# Side-chain changes in a minibinder against a bacterial DUSAM domain-containing protein

Our target is a bacterial DUSAM domain-containing protein: MPEHRTWHEIRELNRRVTDLGEPLVLTDENRALLTNTASEVAITPREVTQALQDDVSAAALLKEIAKRIRVGSRRLSRAITEAIKHQEAGDLDAARAPFLELLNVEVVPFYRELAQVQLDALDEP

We start from this minibinder: SEMEELNRLMEERIAKAVMEPEERRDFVAVLEALVKAMEKGLKVNAKGIISYLKPHLNAEAARLLSGLLDRFERVVEKIERAR

Computed backbone of the complex, before any changes:
């Protein structure tokens, strides 16, 4: 069974709150969703605790979580397509560069791990 | 080909993802690049490339994608053995 992440739920919540203007209600369920997803995107427990003290900061936390997911997704996608293009051209150093640059700036462990896996593949004999 | 068919099915699931249109286009571009990379024997980790879609899918789509990933891996293994 492949590993299942729950980023769909947090992104849907953010769409409802940020795009559709629904109020963010801090139910036990939403608090858990924010807390658990924040940890997956490298937001510290201290930052989460502080954010959950009121609705305005909780909505800002939600927006930051969704942003990290979206930005990292785009960064990794672009790195993969660029690296394959460079491999086709026979330039392995250029193929490594997008993943190395990603590891330089990306904080989300999931995206960093996937970039490292591609670097490992490029370095195989 | 079987890989191209699997890719089209995955693109269908991507259309149901909660993401910006630009992200969807990026994911489609990644899958198209992956097919080309596998056909040319480039150095990629195909399982890793496919798996980053999973967090963006709802539970139903993720479950369906799991089966497509297993089929994809078997096709990749056949290609690598034939080299």
């Amino acid at each position: 069974m492949p590993e299942h992440r729950t980023w769909h739920e947090i992104r849907e919540l953010n769409r409802r709150v940020t795009d559709l203007g629904e109020p963010l209600v801090l139910t036990d369920e939403n608090r858990a969703l924010l807390t658990n997803t924040a940890s997956e995107v490298a937001i510290t427990p201290r930052e989460v605790t502080q954010a959950l003290q009121d609705d305005v900061s909780a909505a800002a936390l939600l927006k930051e979580i969704a942003k990290r997911i979206r930005v990292g997704s785009r960064r990794l996608s672009r790195a993969i397509t660029e690296a394959i293009k460079h491999q086709e051209a026979g330039d392995l150093d250029a193929a490594r560069a997008p993943f190395l640059e990603l590891l330089n700036v990306e904080v989300v462990p999931f995206y960093r791990e996937l970039a490292q896996v591609q670097l490992d593949a490029l370095d195989e004999p | 080909s079987e890989m191209e068919e699997l890719n089209r099915l995955m693109e269908e699931r991507i259309a149901k993802a909660v993401m910006e249109p630009e992200e969807r286009r990026d994911f489609v571009a990644v899958l198209e690049a992956l097919v080309k990379a596998m056909e040319k024997g480039l150095k990629v980790n195909a399982k890793g490339i496919i798996s980053y879609l999973k967090p963006h899918l709802n539970a139903e789509a993720a479950r369906l994608l799991s089966g497509l990933l297993d089929r994809f891996e078997r096709v990749v293994e056949k290609i690598e053995r034939a080299r």

All the structures and binding effects described here are computed predictions, not laboratory measurements.

## K54M

With K54M installed, the binder is predicted to bind about as well as the starting design. Its Lys54, in helix 3, only grazes target Pro2, and methionine finds no lasting partner, so little seems to be at stake. The starting design remains the current lead.

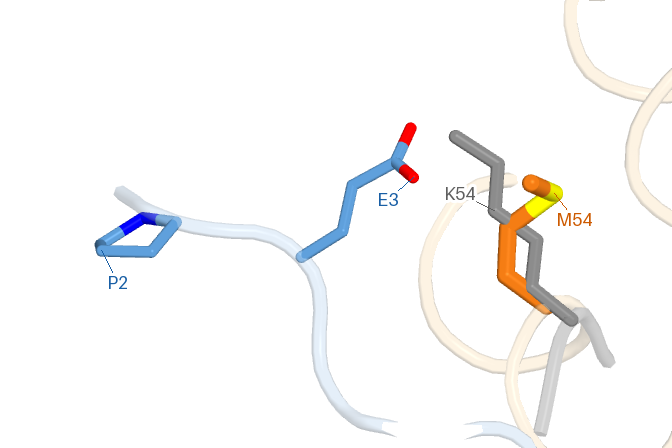
K54M near target Pro2 and Glu3, with the old side chain in gray, the new one in orange and target residues in blue. These views use one predicted model apiece and draw its polar contacts as dashes; only those that persist from model to model count as bonds in the text.

## K36D/K40H/H56Y

K36D/K40H/H56Y likely makes binding much looser than in the current lead. Binder Lys36 and Lys40, in helix 2, both form salt bridges with target Glu88. Now Asp36 confronts that glutamate with a like charge, and His40 lets go. Binder Tyr56 trades a hydrogen bond to target Arg11 for bonds to Ser73 and Tyr111. The lost charge pairing is a plausible cause, although we cannot separate the changes.

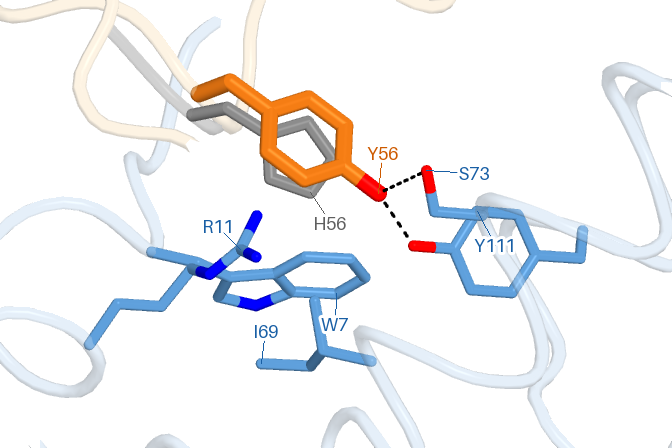
H56Y among target Trp7, Arg11, Ile69, Ser73 and Tyr111.

## S66Q

The model's output for S66Q is essentially unaltered binding. Binder position 66 lies in helix 4, where neither serine nor glutamine keeps hold of the target.

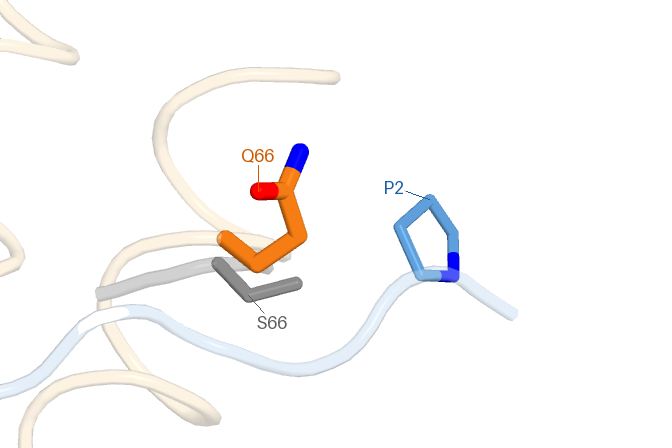
S66Q shown with target Pro2.

## S66V

For the candidate carrying S66V, predicted association is on par with the current lead. Valine does not engage the target either, which may be why polarity matters so little here. We keep serine.

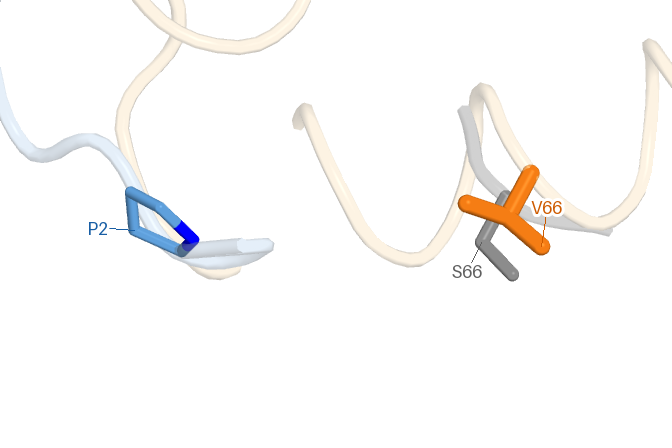
S66V shown with target Pro2.

## I49M

With I49M, computed affinity roughly matches the current lead. Binder Ile49, in helix 3, rests against target Ile80 and Gln118, while methionine reaches Ile80 and Ile84. This looks like an even exchange of packing, and isoleucine stays.

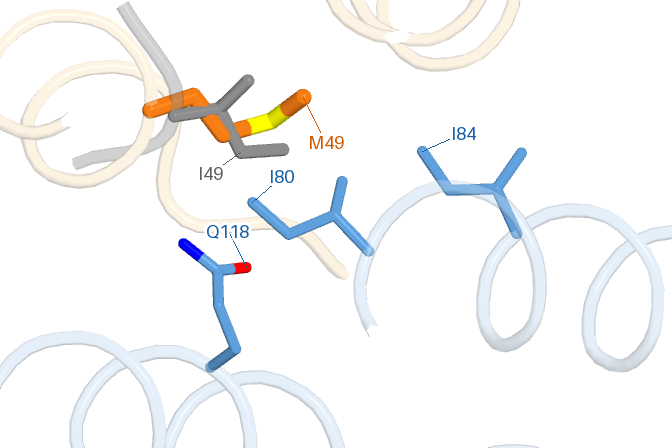
I49M beside target Ile80, Ile84 and Gln118.

## F27N/L42Q/K54N

With F27N/L42Q/K54N installed, we expect an inferior binder. Yet binder Asn27 gains hydrogen bonds to target Ser73 and Ser77, and Gln42, in a loop, bonds to the target backbone at Ile84 and Glu88. Binder Asn54 has no stable partner. Meanwhile, some packing against target Thr81, Ile84 and Leu122 disappears. Polar groups must shed water to pair up, so the new bonds may not repay that loss.

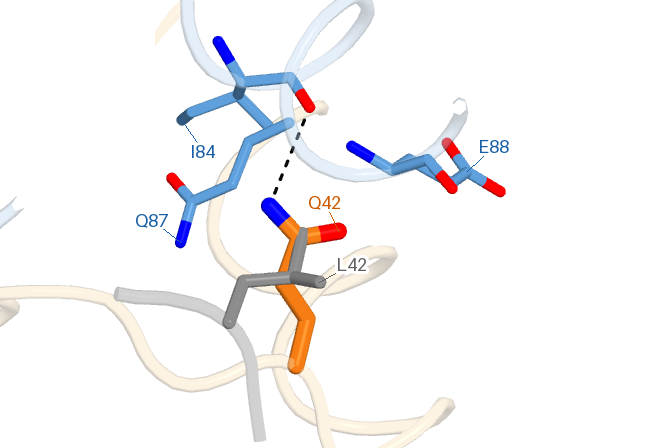
L42Q beside target Ile84, Gln87 and Glu88.

## P55F

P55F likely makes the binder tighter than the current lead. Both side chains, in helix 3, lie against target Trp7 and Phe110, and phenylalanine meets His4 in place of Arg5. Next door, binder His56 gains packing and a hydrogen bond with target Tyr111. The ring may suit these aromatic neighbors, or removing proline may let the backbone settle differently. This candidate becomes the current lead.

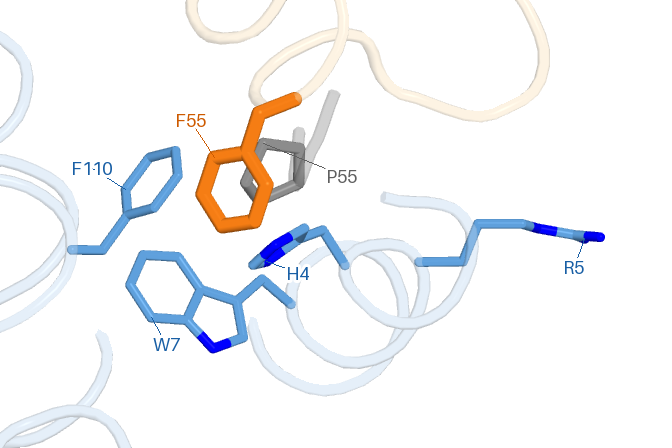
P55F among target His4, Arg5, Trp7 and Phe110.

## N45H/I49L/H56Q

For N45H/I49L/H56Q, the model returns severely impaired binding. Binder loop residue Asn45 touches target Val117 and makes a backbone hydrogen bond with Gln118, whereas histidine meets only Ala121. Binder Leu49 loses target Ile80, and Gln56 leaves target Trp7, Arg11 and Tyr111 for Ser73. The whole binder shifts, so we cannot blame any single change.

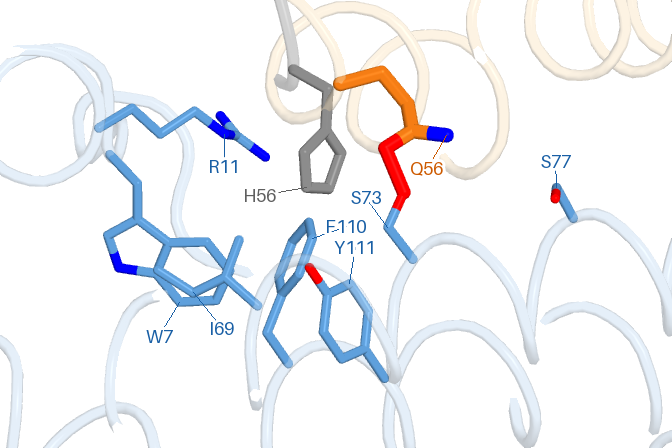
H56Q with target residues including Trp7, Arg11, Ser73 and Tyr111.

## Y52H

For the candidate carrying Y52H, modelled association is level with the current lead. Binder Tyr52, in helix 3, hydrogen-bonds to target Ser73 and Ser77 and nestles against Leu76, Ile80 and Leu114. Histidine retains the Ser77 bond and contact with Ser73 and Leu76, which apparently suffices. We keep tyrosine.

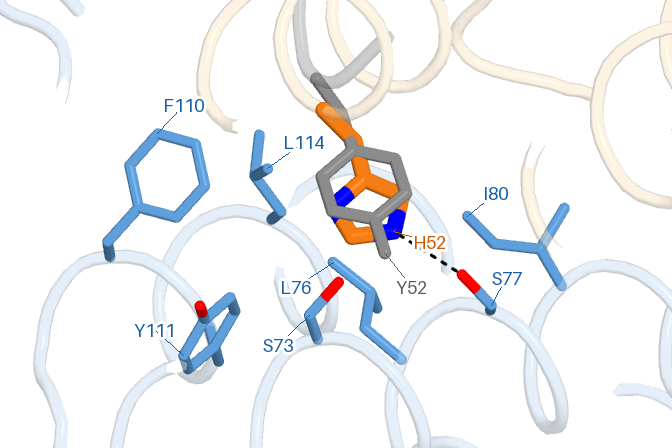
Y52H with target residues including Ser73, Leu76, Ser77, Ile80 and Leu114.

## E23Y/K43Y/F55W

With E23Y/K43Y/F55W, predicted affinity falls below that of the current lead. Binder position 23 loses its salt bridge to target Arg11. Binder Lys43 ties a loop to target Gln87, Leu122 and Glu124, and tyrosine preserves none of those links. Binder Trp55 reaches more of the target, including the backbone at Thr6 and Trp7, but that seemingly cannot offset the losses.

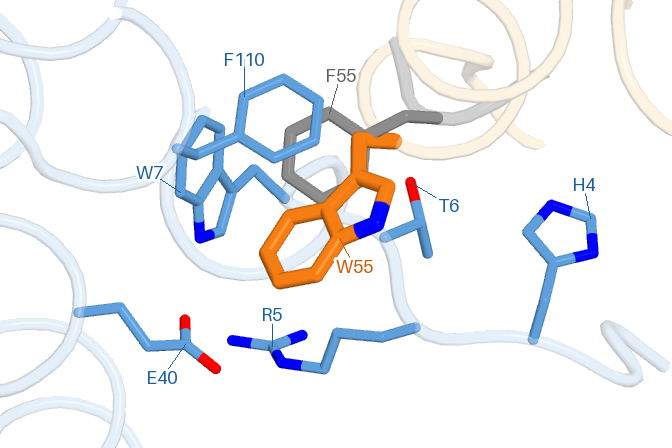
F55W among target His4, Arg5, Thr6, Trp7, Glu40 and Phe110.

## A37S/K40R/F55H

With A37S/K40R/F55H installed, the prediction is an equivalent binder. Binder Ser37 still touches target Ile84, Arg40 preserves the salt bridge to target Glu88, and His55 stays against target Trp7 and Phe110. Each replacement appears to do much the same job as before, and the current lead stands.

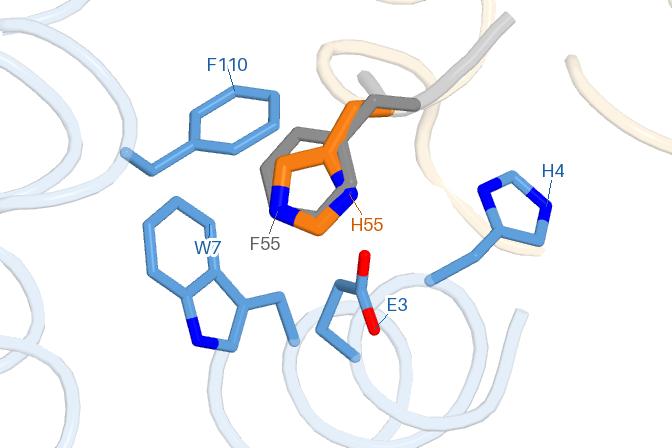
F55H among target Glu3, His4, Trp7 and Phe110.

## E22K/A33R/N58D

E22K/A33R/N58D likely makes a far looser binder. At binder position 22, a salt bridge with target Arg74 turns into a meeting of positive charges. Binder Arg33 pairs with target Glu88, but Lys36 loses that same partner, suggesting competition. Binder position 58 only brushes target His8 either way. The disturbed charges along helix 2 seem the likeliest explanation.

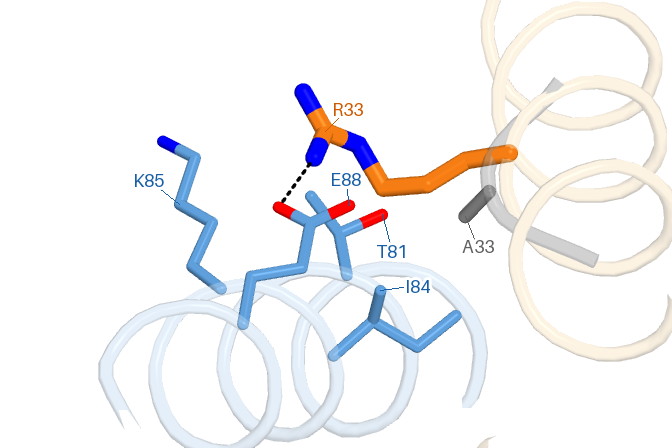
A33R beside target Thr81, Ile84, Lys85 and Glu88.

## I49N/Y52A/N58T

The model's output for I49N/Y52A/N58T is greatly impaired binding. Binder Ala52 loses the tyrosine's hydrogen bonds and scarcely reaches target Leu76 and Leu114. Binder Asn49 bonds to target Gln118 but sets a polar group against Ile80, while Thr58 meets target Glu12. Thinner hydrophobic packing probably hurts, though binder Lys36 also loses its salt bridge.

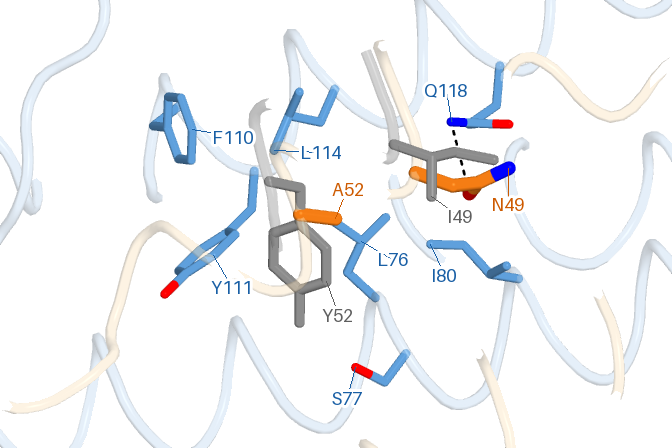
Y52A and I49N with target residues including Leu76, Ser77, Ile80, Leu114 and Gln118.

## E22I/K36H/L57S

For the candidate carrying E22I/K36H/L57S, predicted association is strongly disfavored relative to the current lead. Binder Ile22 still touches target Arg74, and His36 hydrogen-bonds to target Glu88, but neither retains a salt bridge. The backbone bond from binder position 57 moves from target His8 to Thr6. Contact alone may be a poor substitute for complementary charge.

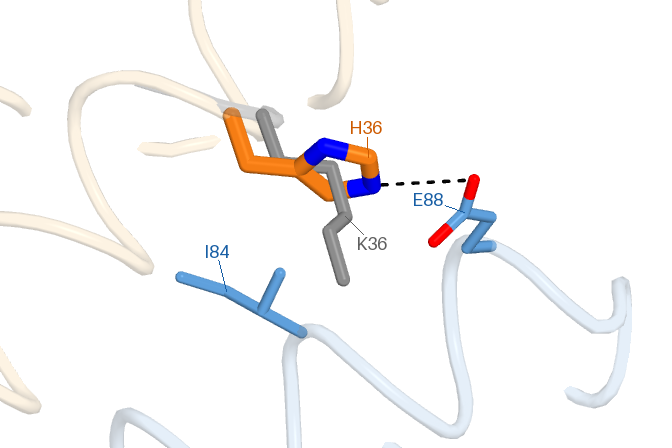
K36H beside target Ile84 and Glu88.

## K36R/K43H/I49H

With K36R/K43H/I49H, computed affinity drops far below the current lead. Binder Arg36 keeps the salt bridge to target Glu88, so suspicion falls on the histidines. Binder His43 releases target Gln87, Leu122 and Glu124, and His49 only skims target Ile80 and Gln118.

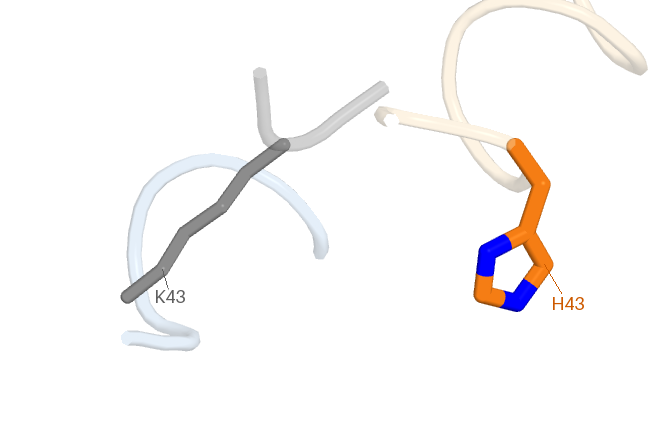
K43H, with the old binder laid onto the new pose and no target residue near enough to draw.

## K54R/F55A/H56M

With K54R/F55A/H56M installed, we expect a superior binder. Binder Arg54 has no lasting contact, and Met56 gives up the histidine's hold on target Trp7 and Tyr111. However, binder Ala55 still touches target Phe110, both Ala55 and Leu57 gain backbone hydrogen bonds to target Arg11, and binder Ala59 meets target His8. Less bulk may let the backbone approach more closely, though no change can take the credit alone. This candidate becomes the current lead.

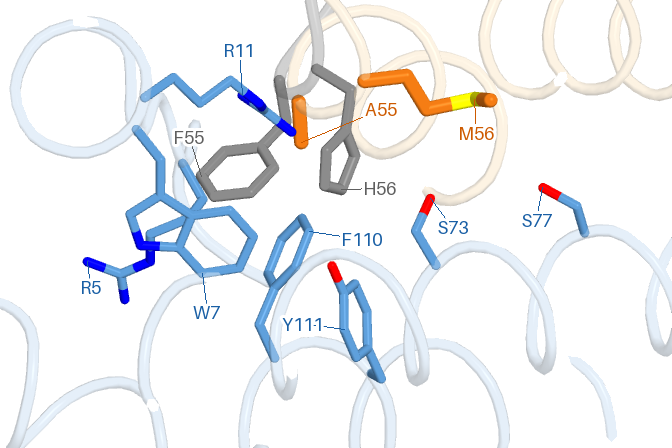
F55A and H56M with target residues including Trp7, Arg11, Phe110 and Tyr111.

## G48L

G48L likely leaves binding neither tighter nor looser. Binder Gly48, in helix 3, hardly reaches the target, while leucine meets Glu113, Leu114 and Val117. In exchange, binder Ile49 loses target Ile80 and Ala55 loses target Phe110, so gains and losses may cancel. Glycine stays.

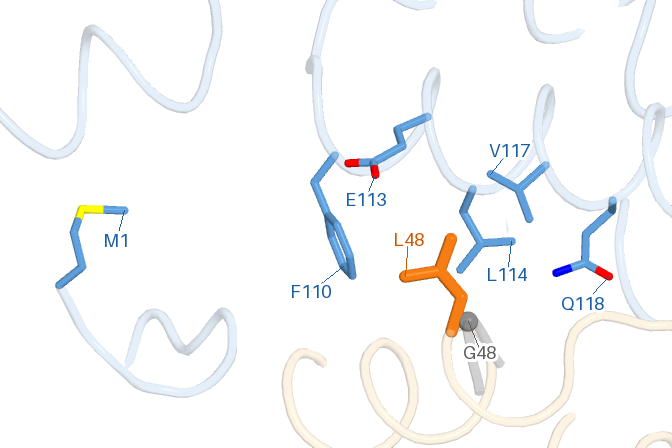
G48L with target residues including Glu113, Leu114 and Val117.

## A33P/N45D/I49K

For A33P/N45D/I49K, the model returns sharply impaired binding. Binder Pro33 loses target Thr81 and may distort helix 2, where Lys36 parts from target Glu88. Binder Asp45 and Lys49 both hydrogen-bond to target Gln118, but the aspartate loses Val117 and the lysine brings charge beside nonpolar Ile80 and Ile84. Any of these could contribute.

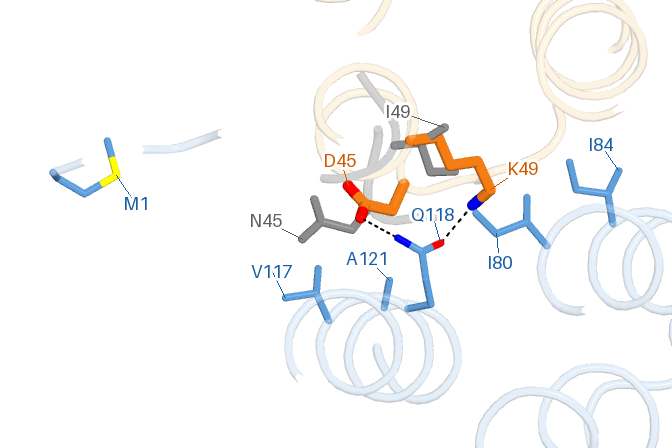
N45D and I49K with target residues including Ile80, Ile84, Val117 and Gln118.

## K54R/P55A/H56M

The best design overall comes from P55F followed by K54R/F55A/H56M, a net change of K54R/P55A/H56M. It is predicted to bind far better than the start, with a confidently modelled interface.

Here is its sequence: SEMEELNRLMEERIAKAVMEPEERRDFVAVLEALVKAMEKGLKVNAKGIISYLRAMLNAEAARLLSGLLDRFERVVEKIERAR

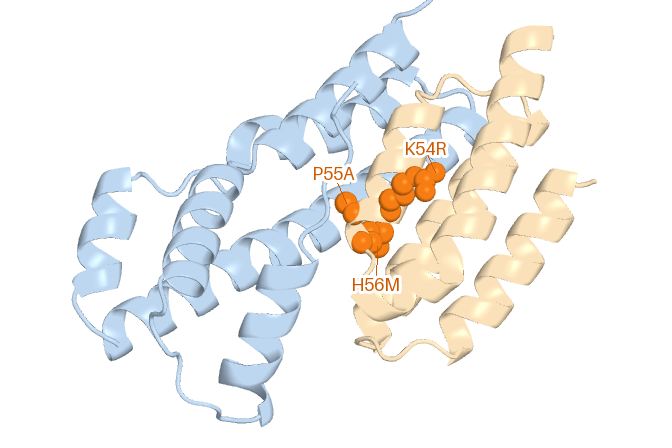
The whole final complex, with the target in pale blue, the binder in pale orange and side chains that differ from the start as orange spheres.

So what does this target want? Along binder helix 2, the predictions favor acidic residues at 22 and 26 facing target Arg74, and basic residues at 36 and 40 facing target Glu88. Between them, compact side chains at 30, 33 and 37 cover target Ile80 and Ile84. In the following loop, they favor keeping binder Lys43 and Asn45, with their backbone bonds to target Gln87 and Gln118.

In binder helix 3, the predictions favor isoleucine or methionine at 49 and a hydrogen-bonding ring, tyrosine or histidine, at 52. Position 55 does better with phenylalanine than proline, yet needs no ring when alanine comes with Arg54 and Met56 and the backbone engages target Arg11.

The predictions disfavor candidates that put like charges beside target Arg74 or Glu88, detach binder position 43, place arginine or proline at 33, make 49 polar or strip the ring from 52. Those warnings all come from combined changes, so each remains an inference. Several such candidates also gain hydrogen bonds, which suggests that a new polar contact is worth little when it costs established packing or charge pairing.